# Mutations in a nanobody directed at a NIPSNAP family protein

The target was a NIPSNAP family protein from an Oscillospiraceae bacterium.

Target sequence: MMYEVRIYRAKEGKFDKICNRFSDGTLRIFEKLNIEVTDFWIDKNKGVLVYVCKFDDIADQAKKWGLFSGDPEWKDLKMKSEENGPLLESIESFNMERAPFFNSK

Starting nanobody, numbered sequentially: EVQLVESGGGLVQTGDSLRLSCAASGSDSSIYVMAWFRQAPGKQRELVARVTSNGSTEYADFAKVRFTISRDTAKQTVYLQMSSLRPEDTAVYYCAVGDDDGFYWGQGTQVTVSS

Co-folded model of the target and the binder:
Amino acid sequence: MMYEVRIYRAKEGKFDKICNRFSDGTLRIFEKLNIEVTDFWIDKNKGVLVYVCKFDDIADQAKKWGLFSGDPEWKDLKMKSEENGPLLESIESFNMERAPFFNSK
Amino acid sequence: EVQLVESGGGLVQTGDSLRLSCAASGSDSSIYVMAWFRQAPGKQRELVARVTSNGSTEYADFAKVRFTISRDTAKQTVYLQMSSLRPEDTAVYYCAVGDDDGFYWGQGTQVTVSS
């Protein structure tokens, strides 16, 4: 069992568009591909999104991200959402374990 | 769409060294991670090492001592220096890259380590 924390920083003026891309399609595509998102937070003032995906192991992670990047529905969504330029300044990714000293409620 | 070109594989003897390289092209997006995976016949594809845009590295246990991952940001190229190779290192080695479009695989380069 492993988790991946993903931190997206939106380009200036693109925060609402990246949020809408998640709500209008990306989260459904994650569900289609069995990419489980456990938590999702935003800071609209800084234009930051943070979300956590859960995977069985690193092989499962690599397989599912490969399926996502090759998915025709995602490719179309990405192309349409970025017709006026890229939405993201940066992405960071950290592979993590559940902390043994904390039980999520 | 990102294009990945691996090179540096081949046939070597136990104890030899090899350096794999993988050049990424065709993306105008920021690459946040570059990695090497390997797949031996009849086995699942497994991580060897990864390096993030901030320079953080992660290694599989079998690779921690003998292998070193590095990246040339100007060339968008990732390297895997493999030392003290053993027959069990025989596998197809795949380059992998993550950017804001997704996660991409190279076609692989064969590494064969003879006794």

All structures and binding effects reported here were predicted by computation, not measured.

## Trial 1: Tyr32 to Asp and Glu58 to Asp

In the starting design, the first incumbent, CDR1 Tyr32 hydrogen-bonded to target Arg6 and packed against Ile91 and Ser93. Glu58 in CDR2 grazed target Ile58 and Asn95. The double mutant showed diminished predicted binding. No reliable pose emerged, leaving the cause unclear.

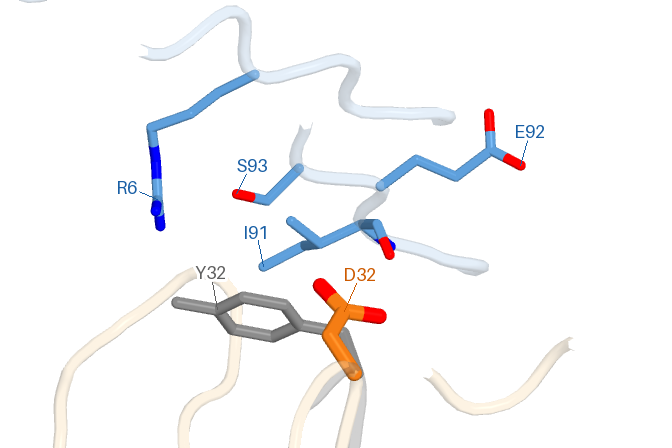
Tyr32 to Asp, overlaid on the earlier pose, with the old side chain gray, the new one orange and target Arg6, Ile91, Glu92 and Ser93 blue. These views use one predicted model apiece and draw its polar contacts as dashes; some don't hold up in repeat predictions, and the text doesn't count them.

## Trial 2: Glu58 to Trp and Gly102 to Asp

Like Glu58, Gly102 in CDR3 made only marginal contact, in its case with target Ser69. The variant was expected to bind less tightly than the incumbent. It could not be placed with confidence, and neither mutation could be singled out.

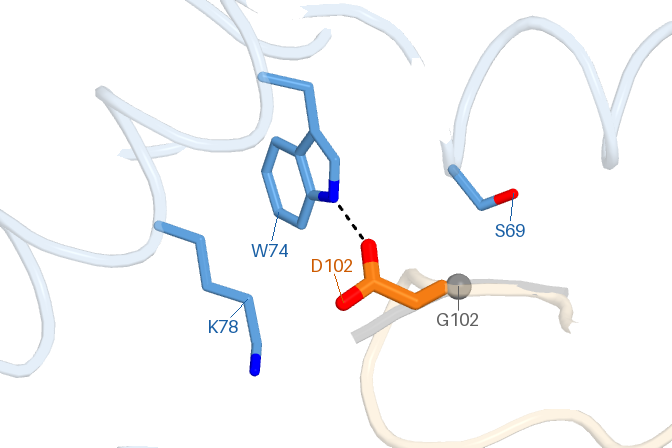
Gly102 to Asp, with target Ser69, Trp74 and Lys78.

## Trial 3: Tyr32 to Leu and Asp101 to Asn

Tyr32 lay against the target's strands, while CDR3 Asp101 formed a salt bridge with target Lys78 and a backbone hydrogen bond to Trp74. When both were replaced, predicted binding declined. The pose was uncertain, though losing a hydroxyl and a charge may have cost polar contacts.

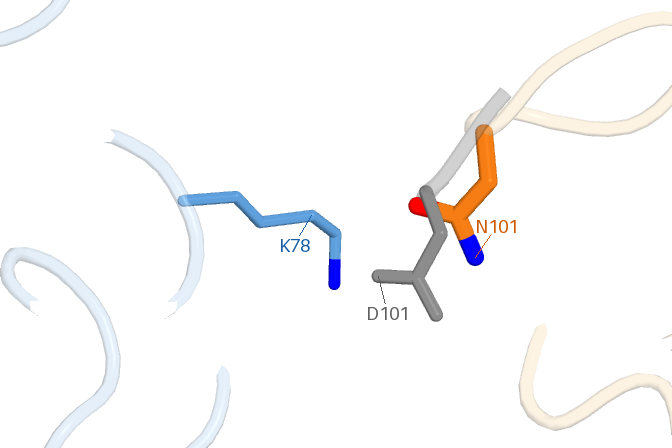
Asp101 to Asn, with target Lys78.

## Trial 4: Ser53 to Asn and Phe103 to Leu

Ser53 in CDR2 had no stable contact. Phe103 in CDR3 packed against helical target Trp65, and its backbone bonded to Ser69. With these mutations, the nanobody ranked far above the incumbent in predicted binding and replaced it.

Asn53 hydrogen-bonded to the backbone of target Ile91. Leu103 kept the old contacts, adding packing with target Ala62 and a main-chain hydrogen bond to Trp65. Binder Asp100 also gained a salt bridge to target Lys78, and binder Tyr104 met target Ser69. Either mutation, or both, may have improved the seating.

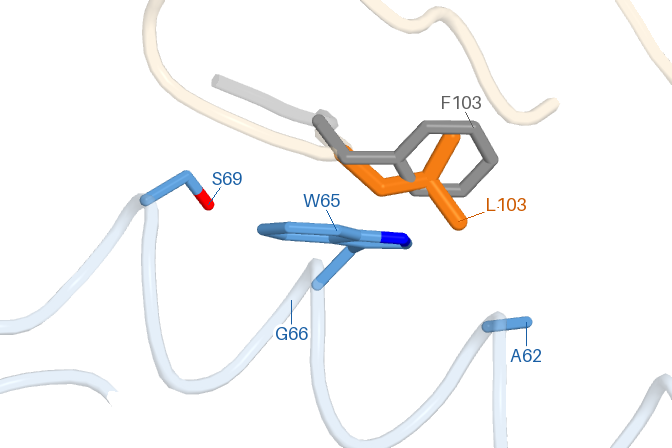
Phe103 to Leu, with target Ala62, Trp65, Gly66 and Ser69.

## Trial 5: Asp100 to Asn and Asp101 to Asn

Both CDR3 aspartates now paired with target Lys78, and Asp100 also touched Leu88 near the like-charged Glu82. The mutant's modelled binding was sharply diminished. Asn100 packed against target Leu88 and Ile91, and Asn101 hydrogen-bonded to Lys78 and Trp74. These neutral contacts apparently could not replace the salt bridges.

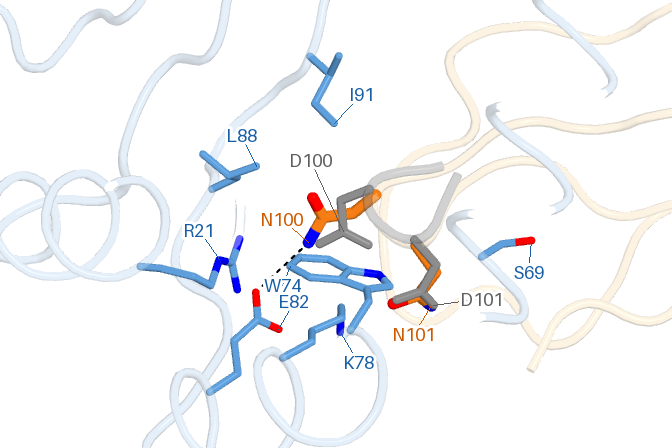
Asp100 to Asn and Asp101 to Asn, with nearby target residues including Arg21, Lys78 and Glu82.

## Trial 6: Tyr32 to Met

Tyr32 still bonded to target Arg6 and covered Ile91 and Ser93. The methionine variant was predicted to bind far less tightly than the incumbent. It had no dependable pose, suggesting that a flexible, nonpolar chain could not stand in for the ring and hydroxyl.

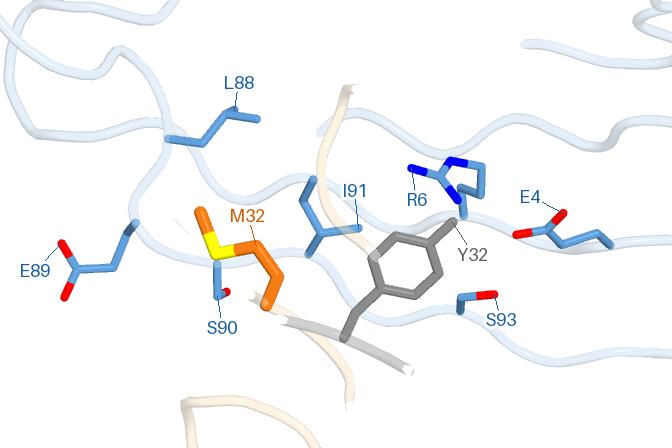
Tyr32 to Met, with nearby target residues including Arg6, Ile91 and Ser93.

## Trial 7: Asn54 to Ser and Leu103 to Tyr

Asn54 in CDR2 brushed target Glu92 and Phe94, while Leu103 rested on Ala62 and Trp65. When the pair was introduced, computed binding declined. Ser54 brushed only Glu92, Tyr103 kept leucine's contacts, and binder Asp101 gained packing with target Ser69. These small differences did not explain the decline.

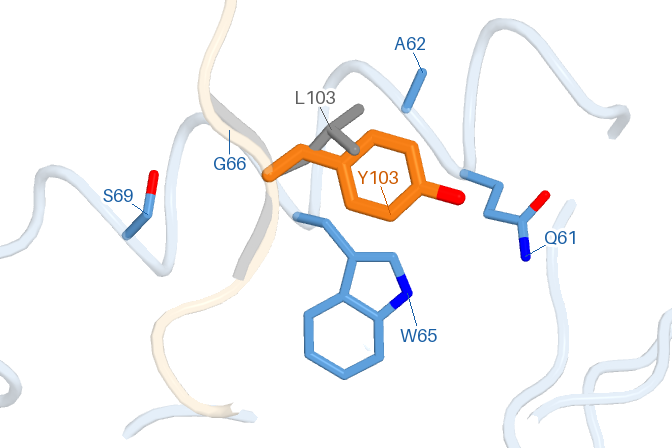
Leu103 to Tyr, with nearby target residues including Ala62, Trp65 and Ser69.

## Trial 8: Asn53 to His and Leu103 to Met

Asn53 bonded to the backbone of target Ile91, and Leu103 lay against the Trp65 helix. With both changed, the nanobody fell below the incumbent in predicted binding. His53 traded the hydrogen bond for packing with target Glu92, while Met103 retained leucine's contacts. The lost bond was a plausible cause, but was not tested alone.

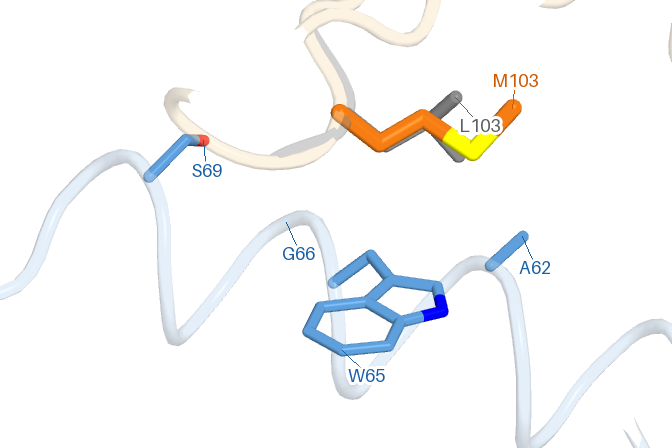
Leu103 to Met, with target Ala62, Trp65, Gly66 and Ser69.

## Trial 9: Asp100 to Phe

Asp100 paired with target Lys78 and touched Leu88. The mutant showed greatly diminished predicted binding. Phe100 packed along target Leu88 to Ile91, but the salt bridge vanished, as did hydrogen bonds from binder Asn53, Asp101 and Leu103 to the target backbone. The ring probably shifted the interface as well as removing a useful charge.

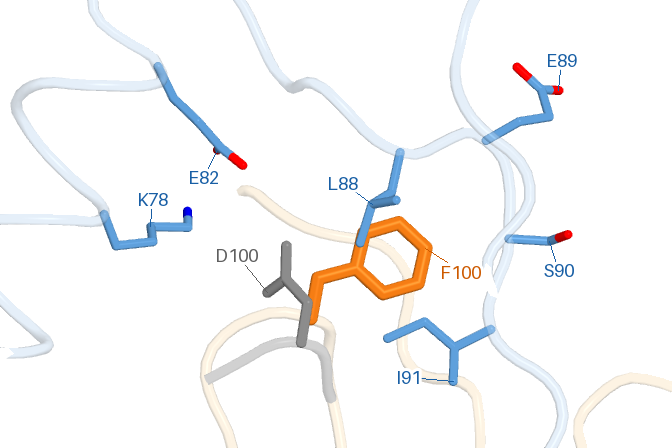
Asp100 to Phe, with nearby target residues including Lys78, Leu88 and Ile91.

## Trial 10: Tyr32 to Leu

Tyr32, the partner of target Arg6, Ile91 and Ser93, was changed to leucine, this time alone. The variant was expected to bind much less tightly than the incumbent. Its placement was unresolved, again suggesting that hydrophobicity alone was insufficient here.

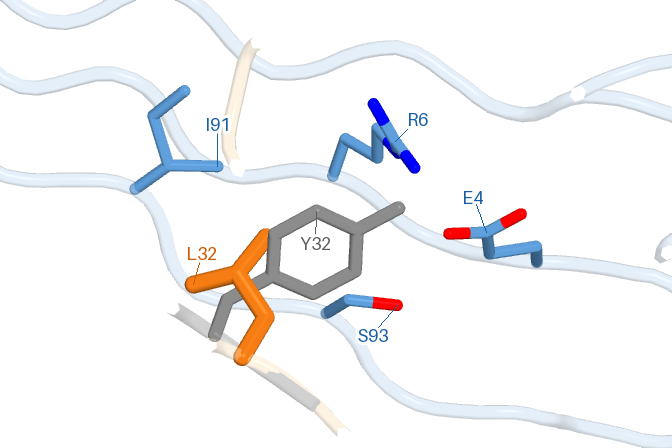
Tyr32 to Leu, with target Glu4, Arg6, Ile91 and Ser93.

## Trial 11: Arg50 to Thr and Asp101 to Tyr

Arg50 in CDR2 now only skimmed target Ser93 and Asn95. Asp101 paired with target Lys78 and made a main-chain bond with Ser69. When both mutations were introduced, predicted binding declined steeply. Tyrosine may have crowded CDR3, but without a trustworthy pose the two effects could not be separated.

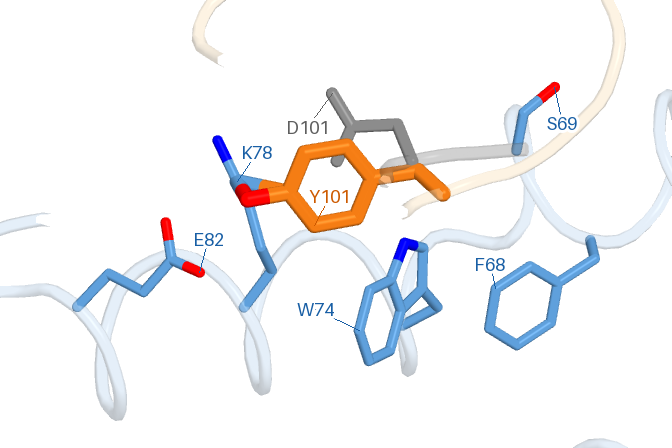
Asp101 to Tyr, with nearby target residues including Ser69, Trp74 and Lys78.

## Trial 12: Asp101 to Gly

This mutation removed the side chain that packed and paired with target Lys78. With glycine, the nanobody ranked far above the incumbent in modelled binding and took its place.

Gly101 made a backbone hydrogen bond to target Trp74. Neighboring binder Asp100 gained packing with target Tyr8 and, in this design, paired with Arg21 as well as Lys78. Glycine's small size and backbone freedom probably let the loop settle more closely, outweighing its own lost salt bridge.

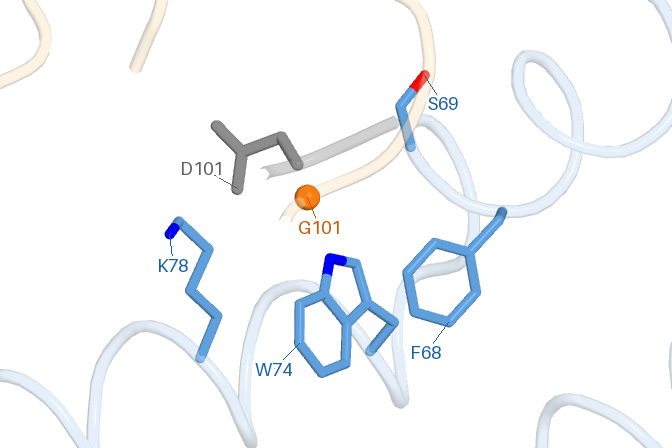
Asp101 to Gly, with target Phe68, Ser69, Trp74 and Lys78.

## Trial 13: Tyr32 to Arg

In the new incumbent, Tyr32 hydrogen-bonded to target Arg6 and packed against Arg6, Ile91 and Ser93. The mutant's predicted binding was severely diminished. Arg32 formed a salt bridge with target Glu4, but lost the hydrogen bond and the Ser93 contact. Its positive charge beside target Arg6 probably added to the cost.

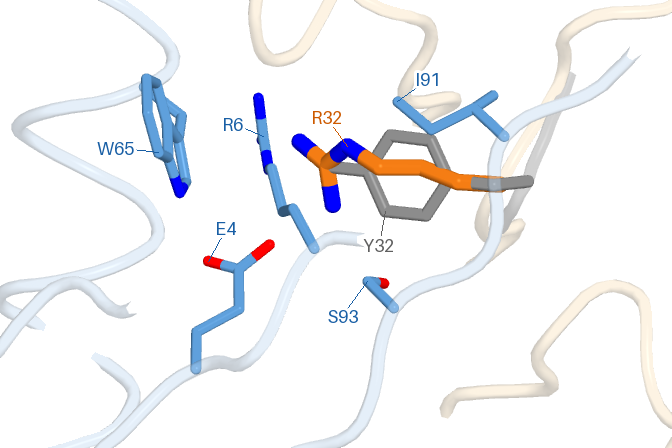
Tyr32 to Arg, with nearby target residues including Glu4, Arg6 and Ile91.

## Trial 14: Ser29 to Arg and Gly101 to Thr

Ser29 in CDR1 had no lasting contact, and Gly101 bonded to target Trp74. The variant was predicted to bind far less tightly than the incumbent.

Arg29 paired with target Glu82 and touched Pro86, but approached the like-charged Lys78. Thr101 kept the Trp74 bond and packed against Lys78. Binder Asp100 lost target Tyr8 and Arg21, and binder Tyr104 lost target Ser69. Repulsion and a displaced CDR3 may both have contributed.

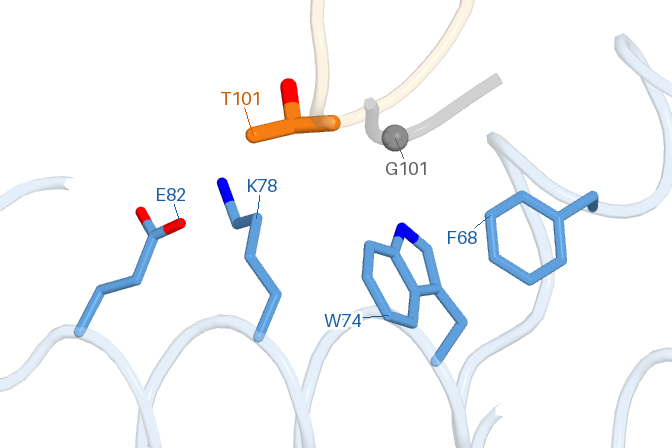
Gly101 to Thr, with target Phe68, Trp74, Lys78 and Glu82.

## Trial 15: Gly101 to Asn

Gly101 engaged only target Trp74, through its backbone. When asparagine was introduced, computed binding declined. Asn101 kept that bond and added packing and a hydrogen bond with target Lys78. However, binder Asp100 again lost target Tyr8 and Arg21, and binder Tyr32 lost its packing with target Arg6. A side chain here seemed to cost its neighbors more than it contributed.

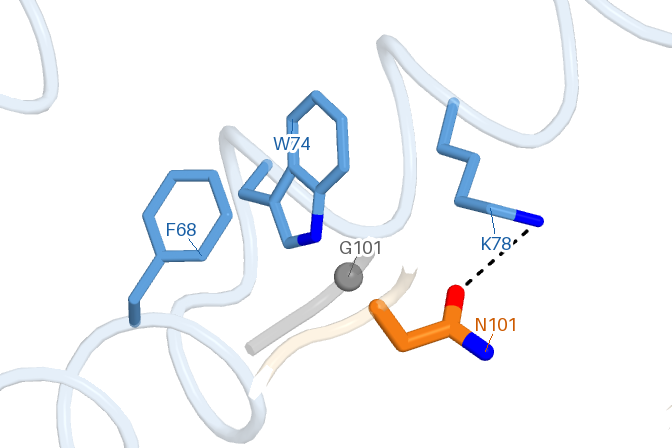
Gly101 to Asn, with target Phe68, Trp74 and Lys78.

## Trial 16: Tyr104 to Phe

Tyr104 in CDR3 packed against target Ser69. With phenylalanine, the nanobody ranked alongside the incumbent in predicted binding, and tyrosine was retained. Phe104 made the same contact, so the hydroxyl appeared dispensable.

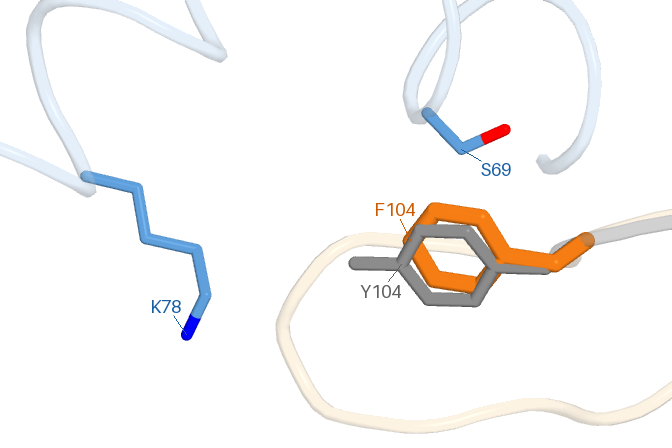
Tyr104 to Phe, with target Ser69 and Lys78.

## Trial 17: Leu103 to Phe

Leu103 packed against target Ala62 and Trp65, with backbone bonds to Trp65 and Ser69. Restoring the original phenylalanine diminished predicted binding. The contacts were unchanged and offered no explanation, although leucine's compact, branched shape may have fitted the helix better. This reversion suggested that leucine had contributed to the gain in trial 4.

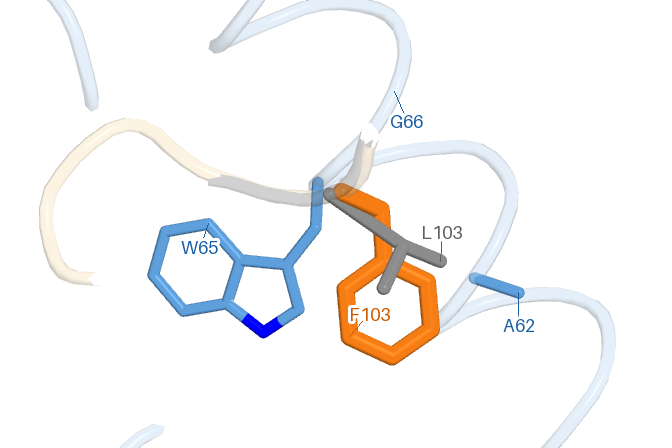
Leu103 to Phe, with target Ala62, Trp65 and Gly66.

## The resulting design and the target's preferences

The best design came from trial 12 and carried Ser53 to Asn, Asp101 to Gly and Phe103 to Leu. Its interface was modelled with confidence, and its predicted binding far exceeded that of the starting nanobody.

Final sequence: EVQLVESGGGLVQTGDSLRLSCAASGSDSSIYVMAWFRQAPGKQRELVARVTNNGSTEYADFAKVRFTISRDTAKQTVYLQMSSLRPEDTAVYYCAVGDDGGLYWGQGTQVTVSS

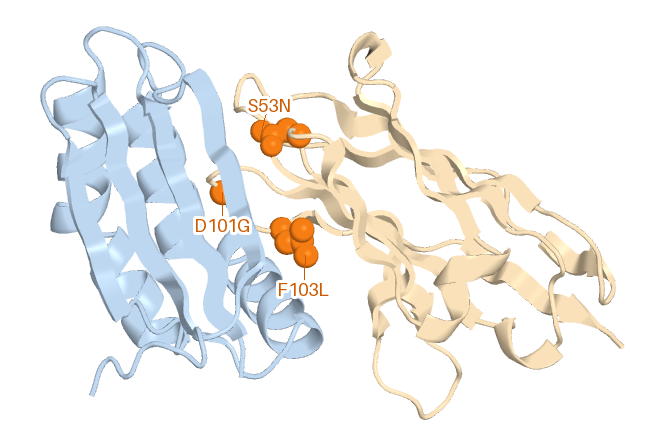
The final complex, with the target pale blue, the binder pale orange and side chains differing from the start as orange spheres.

Against the target's strands, the predictions favored tyrosine at binder position 32, offering a hydroxyl to Arg6 and a ring to Ile91 and Ser93. They also supported binder Asn53 as a partner for the target Ile91 backbone, though its effect was never isolated. In CDR3, they favored aspartate at 100 to pair with target Arg21 and Lys78, glycine at 101 beside target Trp74, and leucine at 103 against target Ala62 and Trp65. Either tyrosine or phenylalanine served at 104. Binder framework residues Phe37, Leu47 and Trp105, never varied, supplied hydrophobic cover for target Ile58 and Ala62.

The predictions argued against aliphatic or charged replacements for binder Tyr32, loss of the charge at 100, a side chain at 101 and an aromatic ring at 103. A new contact was generally not worth having if it disturbed those its neighbors already made.